User: The target is acylphosphatase.

Target sequence: MKSNEKTIMHATINVYGHVQGVSFRAYTRRKAQELDLKGYVKNLRDGTVLIEVEGPKDKIKQLYEWAKTSGSPASEVSGADISWSAQLKNYKIFQIELF

Starting antibody Fv, numbered sequentially along each chain: VH: QVQLQESGPGLVAPSQSLSITCTVSGFSLTSYIVNWVRQPPGKGLEWLGMIAIFGSTKYNSALKSRLSISKDNSKSQVFLKMNSLHTDDTARYYCARLFGNSLDYWGQGTTVTVSS VL: DIVLTQSPASLSASVGETVTITCRASGNVRNTLAWYQQKQGKSPQLLVYYASKLADGVPSRFSGSGSGTQYSLKINSLQPDDFGSYYCQHFIKLSTFGGGTKLEIK

Predicted complex (target, then binder):
């Protein structure tokens, strides 16, 4: 069994609350870059934010906990949900998606 | 057309369990969060809980020990289960879709009466 | 848990009047505050989300305002179709509704 600390995983995170129009995506990119995570963040039509992210599982968990409990200063996060996958997309950077 | 429709048992005896199904159309449960809300006769709205798109749940803290919310994305169904019913659980039960942090579409509700 | 206290619990007003319903929170609910209208025998309908934004199809005579722990729903030029019950709701970590305000036509 691979060590959890070294295993590169893919995760999808959905963040709900007052999370659009509050710089949430910019702060997510900054946090992901601090954690050396790759992927993207975008606003969804249902008023939520989607994060697609790849990296070590422990670093993804740190991003998830930040998104769930903190978010950007102007946001008010009601909660977050996460889905894990071992199937990688091989992102090269972490970026903000507009669409 | 976004629609939610609740289907429940109508009459249930105290101490038994309640099961209600919310069937949705016009949107996918993989893209939208669904909440449950009830309203006792002549009283206000009470939030019960929710299920997020990947299946995590939140519950009203006073009812948490008796509530379970689940879903089947392929059937477009969300399920509410409440155990150990009391007569105080008599209410109209609604499911509703979350937009951001508020409920933009509601079902018509289904009335459940808890009586011996 | 954050408690929402609505006032008044009931209100009688005439067609054409302006009314204001308040919602006080026991803690800061920021822009998670929403308002719903429920007409007799019907499901609730969203009026205001993010404290101040009107839901689609809601007449502009409705407005929401407030911040922090104090919020209001204002109805200008009351119409006969506006009577019913009004509820505020927040969604910080868990969600709760206010106790409701019943608006009756004089």
């Amino acid at each position: 069994m691979k060590s959890n600390e070294k295993t590169i995983m893919h995760a999808t995170i959905n963040v709900y609350g007052h999370v659009q129009g509050v710089s949430f995506r910019a702060y997510t990119r900054r946090k992901a870059q601090e954690l050396d995570l790759k992927g993207y963040v975008k606003n969804l039509r249902d008023g939520t934010v989607l994060i697609e992210v790849e990296g070590p599982k422990d670093k993804i968990k740190q991003l998830y906990e930040w998104a769930k409990t903190s978010g950007s200063p102007a946001s008010e996060v009601s909660g977050a949900d996460i889905s894990w996958s071992a199937q990688l997309k091989n992102y090269k950077i972490f970026q903000i998606e507009l669409f | 057309q976004v629609q939610l429709q609740e289907s429940g048992p109508g009459l249930v005896a105290p101490s038994q369990s309640l099961s209600i199904t919310c069937t949705v159309s016009g949107f996918s449960l993989t893209s939208y969060i669904v909440n449950w809300v009830r309203q006792p006769p002549g009283k206000g709205l009470e939030w019960l809980g929710m299920i997020a798109i990947f299946g995590s749940t939140k519950y009203n803290s006073a009812l948490k020990s008796r509530l379970s919310i689940s879903k089947d994305n392929s059937k477009s169904q969300v399920f509410l289960k409440m155990n150990s019913l009391h007569t105080d659980d008599t209410a109209r039960y609604y499911c509703a879709r979350l937009f951001g942090n508020s409920l933009d579409y509601w079902g018509q509700g289904t009335t459940v009466t808890v009586s011996s | 848990d954050i408690v929402l206290t609505q006032s008044p619990a009931s209100l009688s007003a005439s067609v054409g009047e302006t009314v204001t319903i308040t919602c006080r929170a026991s803690g800061n609910v920021r822009n998670t505050l929403a308002w719903y209208q429920q007409k007799q025998g019907k499901s609730p309908q969203l009026l205001v989300y993010y404290a101040s934004k009107l839901a689609d199809g809601v007449p502009s005579r409705f407005s929401g305002s407030g911040s922090g722990t104090q919020y209001s729903l204002k109805i200008n030029s009351l119409q006969p179709d506006d009577f019913g019950s009004y509820y505020c709701q927040h969604f910080i970590k868990l969600s709760t509704f206010g106790g409701g305000t019943k608006l009756e036509i004089k």

Reply: Every structure and effect described here is a prediction, with no binding measurements behind it.

User: What does H:I53E+L:R30N do?

Reply: It is predicted to destabilize the complex severely. In the starting template, H:I53 rests against target N14, and L:R30 forms a salt bridge with target E76. The variant has no reliable pose. Adding negative charge and removing positive charge may suit this acidic surface poorly, but neither substitution can be blamed alone.

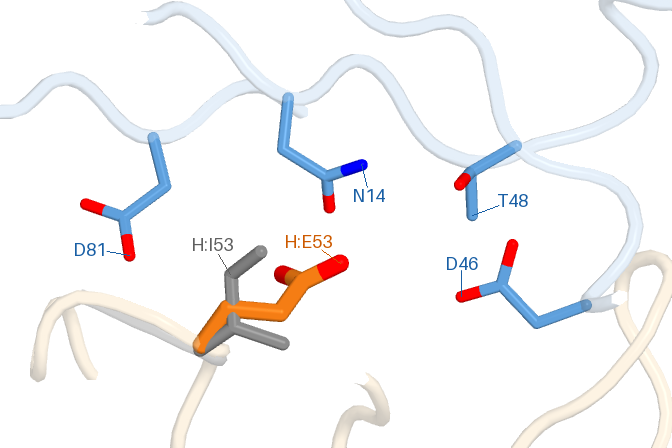
H:I53E laid onto the template's pose near target N14, D46, T48 and D81, with the old side chain gray, the new one orange and target residues blue. The close-ups each come from a single predicted structure, whose polar contacts are dashed; a bond that most other predictions lack is treated as absent in the text.

User: And H:N101D+L:Y50F?

Reply: This pair is predicted to be very harmful. H:N101 lies against target G17 and L:Y50 against target H18. The variant gains a charge and loses a hydroxyl, but its placement is too uncertain to show which matters.

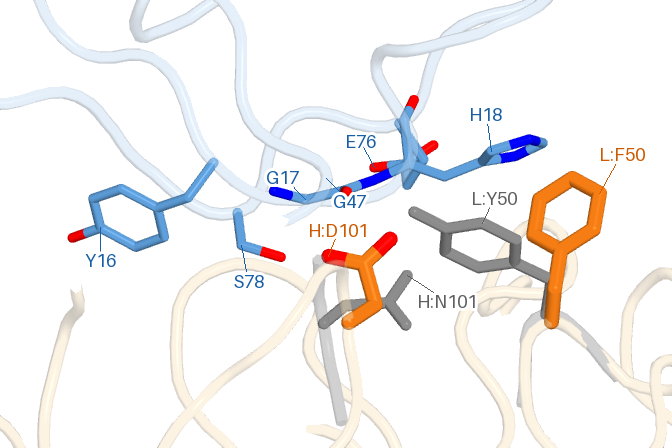
H:N101D+L:Y50F laid onto the template's pose, with target Y16, G17, H18 and G47.

User: What about H:I53H?

Reply: It is expected to enhance affinity, and it becomes the template. Histidine keeps the contact with target N14 and adds a hydrogen bond to target D46. Its ring can both pack and donate a hydrogen bond, which probably suits this polar spot better than isoleucine does.

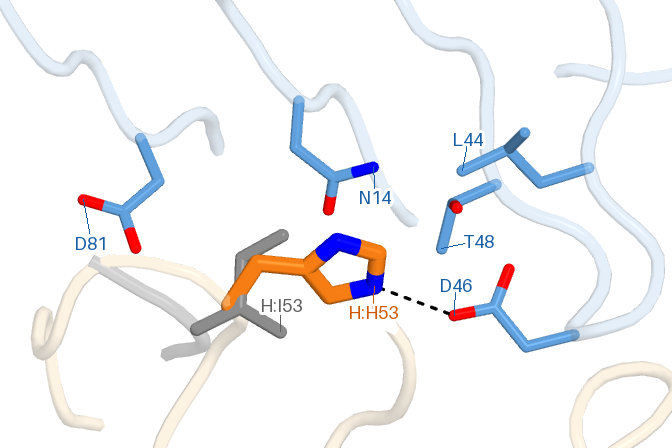
H:I53H with target N14, L44, D46, T48 and D81.

User: How does L:I92L fare?

Reply: The round is predicted to be harmless, without a gain, so the template stays. Isoleucine packs against target E76, whereas leucine only grazes target V77 and S78. L:N31 picks up contact with E76, perhaps compensating.

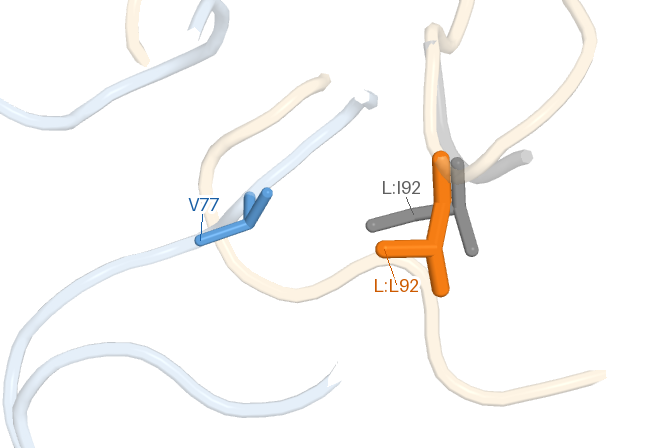
L:I92L beside target V77, with the old binder laid onto the new pose.

User: What happens with H:I33Y?

Reply: Affinity is expected to fall sharply. Tyrosine keeps isoleucine's packing on target Y16 and adds hydrogen bonds to target N14 and D81, with further bonds appearing elsewhere. However, H:H53 loses its bond to target D46, while H:A52 loses its packing and H:F54 its backbone bond with D81. The larger ring may unsettle CDR-H2 at a cost the new bonds cannot repay.

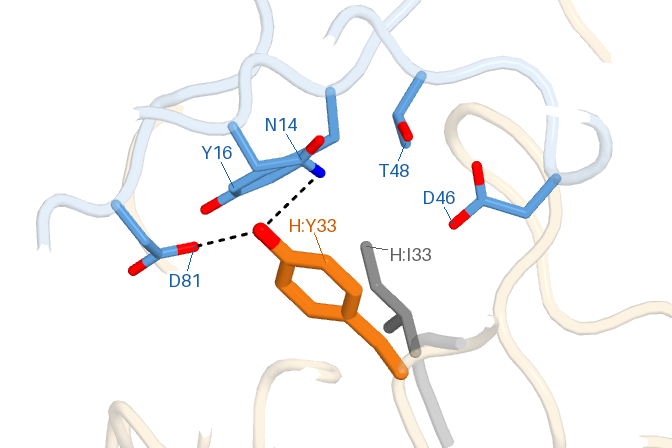
H:I33Y with target N14, Y16, D46, T48 and D81.

User: And H:S56H+L:I92G?

Reply: Together they are predicted to destabilize the complex greatly. H:S56 hydrogen-bonds to target D81 through both side chain and backbone, while histidine merely leans on it. Glycine gives up the packing of L:I92 on target E76, and the L:R30 salt bridge and the bond from L:N31 to target H18 also disappear. Both chains lose contacts, so either substitution could be responsible.

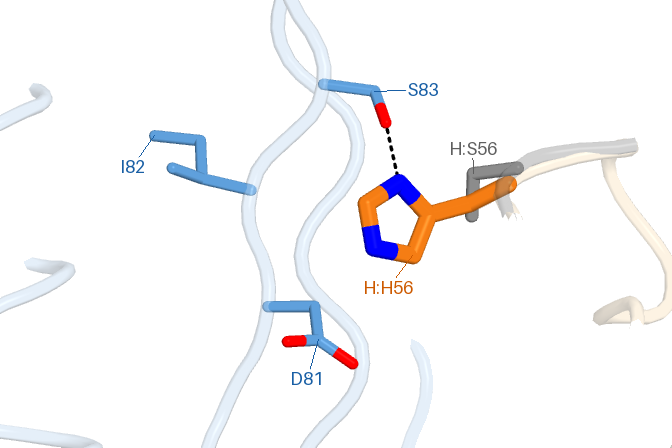
H:S56H near target D81, I82 and S83, with the old binder laid onto the new pose.

User: What does H:L98W do?

Reply: This substitution is predicted to be helpful and joins the template. Leucine hardly reaches target D46, while tryptophan packs against target Y16 and T48. Its broad ring plausibly fills space over the target's strands that leucine leaves open.

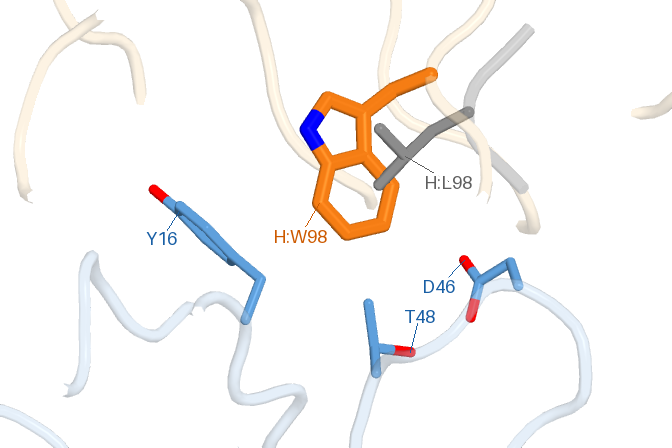
H:L98W with target Y16, D46 and T48.

User: What about H:G100M+L:Y50E?

Reply: The pair is predicted to stabilize the complex, and both are carried forward. H:M100 keeps glycine's backbone hydrogen bond with target D46 and adds packing against D46 and G47. L:Y50 only brushes target Q20 and G47 in the template, and glutamate makes no lasting contact. The methionine's packing is a plausible source of the gain, though this round cannot separate the two.

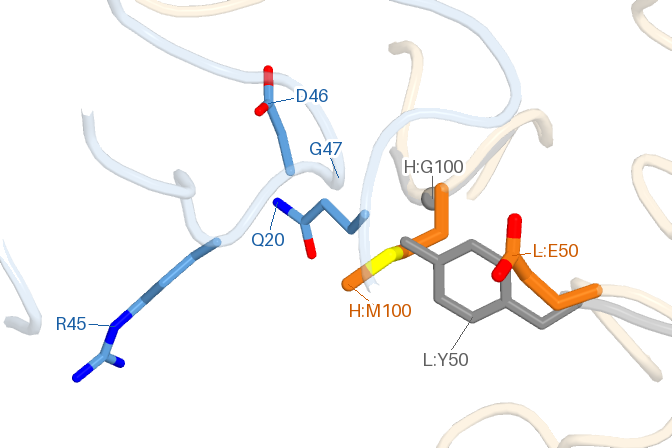
H:G100M+L:Y50E with target Q20, R45, D46 and G47.

User: How about L:K93Q?

Reply: It is expected to reduce affinity. Lysine hydrogen-bonds to the backbone of target V77, and its own backbone bonds to target S78. Glutamine keeps a bond to S78 and touches G79, but loses the V77 bond. The pose shifts, with the heavy chain gaining contacts at target L44, R45 and D46 and losing some at T12, N14 and D81. Lysine's reach or charge may help hold the antibody in position.

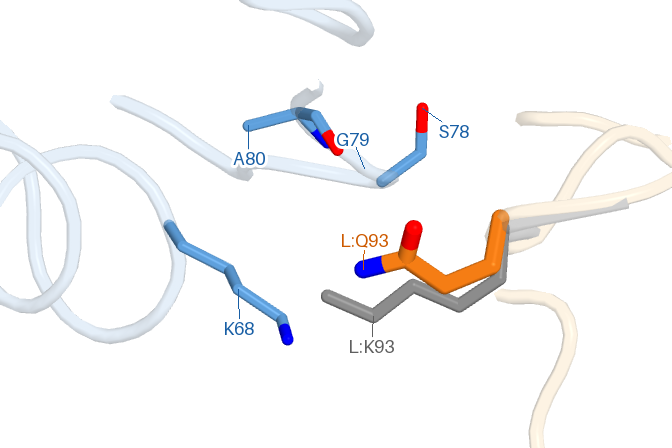
L:K93Q near target K68, S78, G79 and A80, with the old binder laid onto the new pose.

User: And H:I33E?

Reply: A large loss of affinity is expected. Isoleucine packs on target Y16, and with glutamate no dependable pose emerges. Given the tyrosine result, this position seems to need a compact, nonpolar side chain.

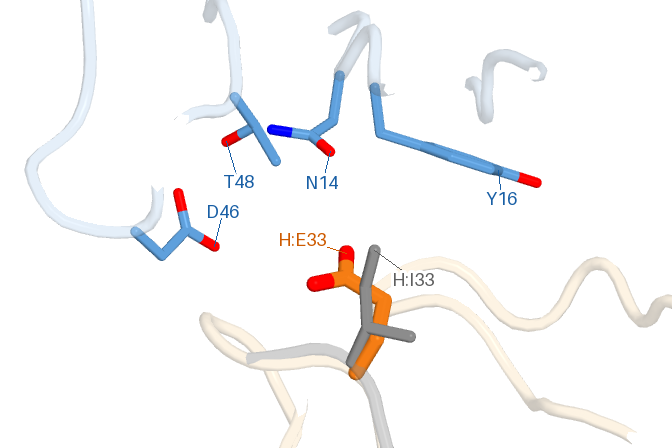
H:I33E laid onto the template's pose, with target N14, Y16, D46 and T48.

User: What does H:G55S do?

Reply: It is predicted to be harmless but no improvement, and is not kept. Glycine's backbone bond to target D81 gives way to a faint touch, while L:N31 gains contact with target H18. That backbone bond appears dispensable.

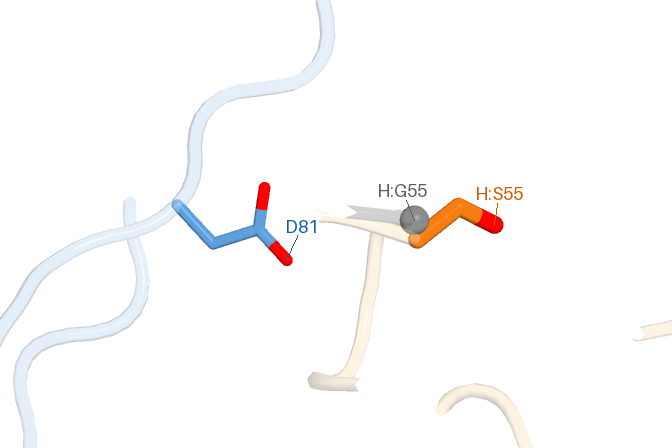
H:G55S beside target D81.

User: What about L:R30K?

Reply: Affinity is expected to stay about level, so arginine remains. Lysine still lies against target H18 and E76 but lacks the salt bridge to E76. A long, positive side chain seems to suffice without that particular pairing.

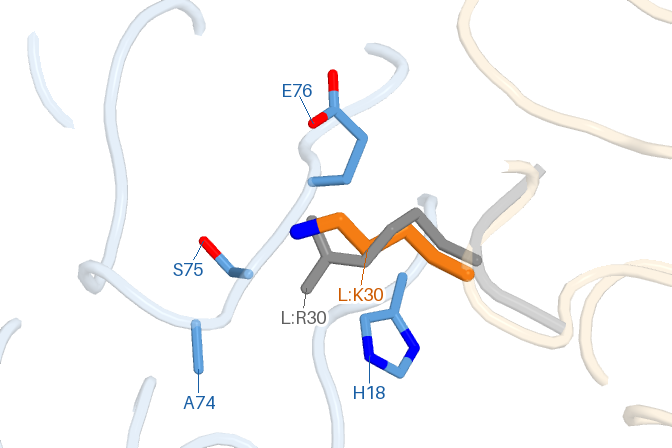
L:R30K with target H18, A74, S75 and E76.

User: And L:I92H?

Reply: It is predicted to leave the complex about as stable, and the template stands. Histidine packs on target E76 as isoleucine does, suggesting that the spot accepts varied chemistry. H:N101 loses contact with target G17, and L:R30 with target H18, at little apparent cost.

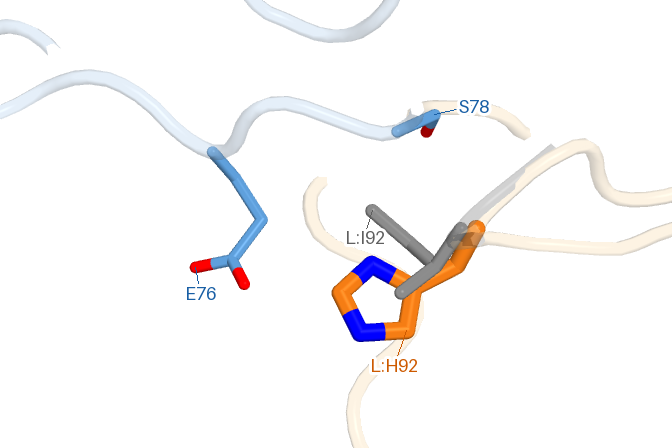
L:I92H with target E76 and S78.

User: How does H:G55T+H:S56T fare?

Reply: This round is predicted to be neutral and is not adopted. Both positions keep their hydrogen bonds to target D81, and H:T56 adds packing there, while H:N101 loses contact with target G17. Threonine retains serine's hydroxyl, which may explain the tolerance at H:56.

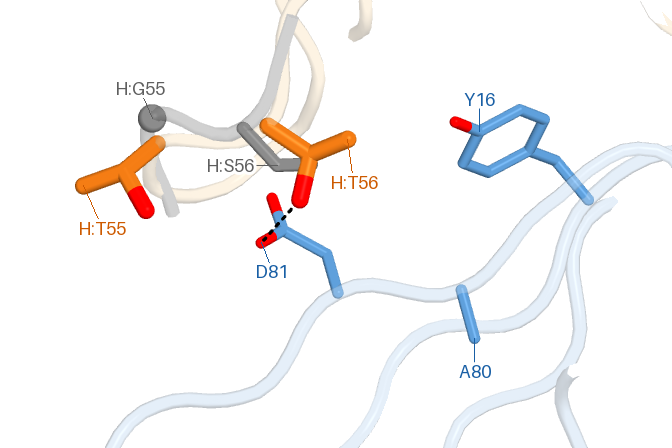
H:G55T+H:S56T with target Y16, A80 and D81.

User: What about L:T32G+L:I92M?

Reply: Little change in affinity is expected, so the template is retained. L:T32 scarcely meets target H18, and glycine has no stable contact. L:M92 preserves packing on target E76 and gains a backbone bond to target S78, while L:K93 loses its own. Packing by L:R30 on E76 and H:N101 on target G17 also goes, and the exchanges seem to balance.

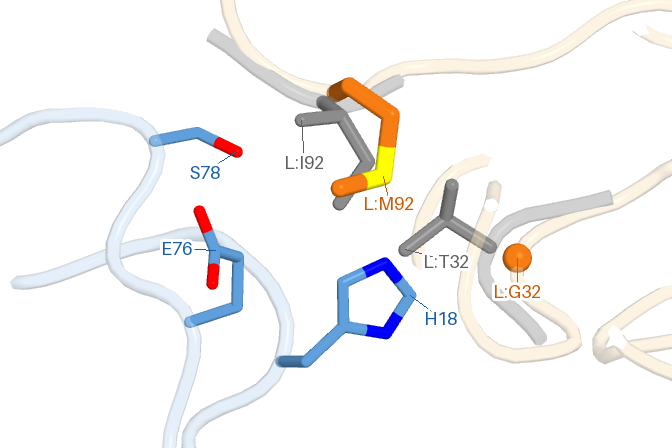
L:T32G+L:I92M with target H18, E76 and S78.

User: Which design comes out best?

Reply: The one carrying H:I53H+H:L98W+H:G100M+L:Y50E. It has a confidently modelled interface and is expected to have much higher affinity than the starting antibody.

Its sequence: VH: QVQLQESGPGLVAPSQSLSITCTVSGFSLTSYIVNWVRQPPGKGLEWLGMIAHFGSTKYNSALKSRLSISKDNSKSQVFLKMNSLHTDDTARYYCARWFMNSLDYWGQGTTVTVSS VL: DIVLTQSPASLSASVGETVTITCRASGNVRNTLAWYQQKQGKSPQLLVYEASKLADGVPSRFSGSGSGTQYSLKINSLQPDDFGSYYCQHFIKLSTFGGGTKLEIK

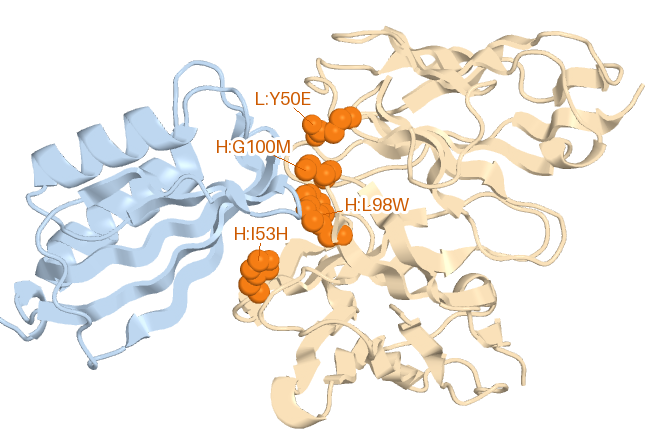
The whole final complex, with the target pale blue, the binder pale orange and side chains that differ from the start as orange spheres.

User: What does this target want from a binder?

Reply: The predictions favor nonpolar packing on target Y16, with compact H:I33, H:M50 and a large aromatic at H:98. Around target D46 they favor histidine at H:53, which bonds to both D46 and N14 in the final model, and a backbone bond from H:100. Methionine there adds packing, though its benefit is seen only together with L:Y50E.

Target D81 is held by CDR-H2, where a small hydroxyl side chain fits H:56 and H:F54 spreads over target T12, D81, I82 and S83. On the light chain, the predictions favor L:K93 against the backbone of target V77 and S78, and accept arginine or lysine at L:30 near target E76. H:55 tolerates small residues, and L:92 takes several medium-sized ones.

They argue against tyrosine or glutamate at H:33 and glutamine at L:93. Acidic residues at H:53 or H:101, asparagine at L:30, phenylalanine at L:50, histidine at H:56 and glycine at L:92 also warrant caution, although each appears only in an unfavorable pair.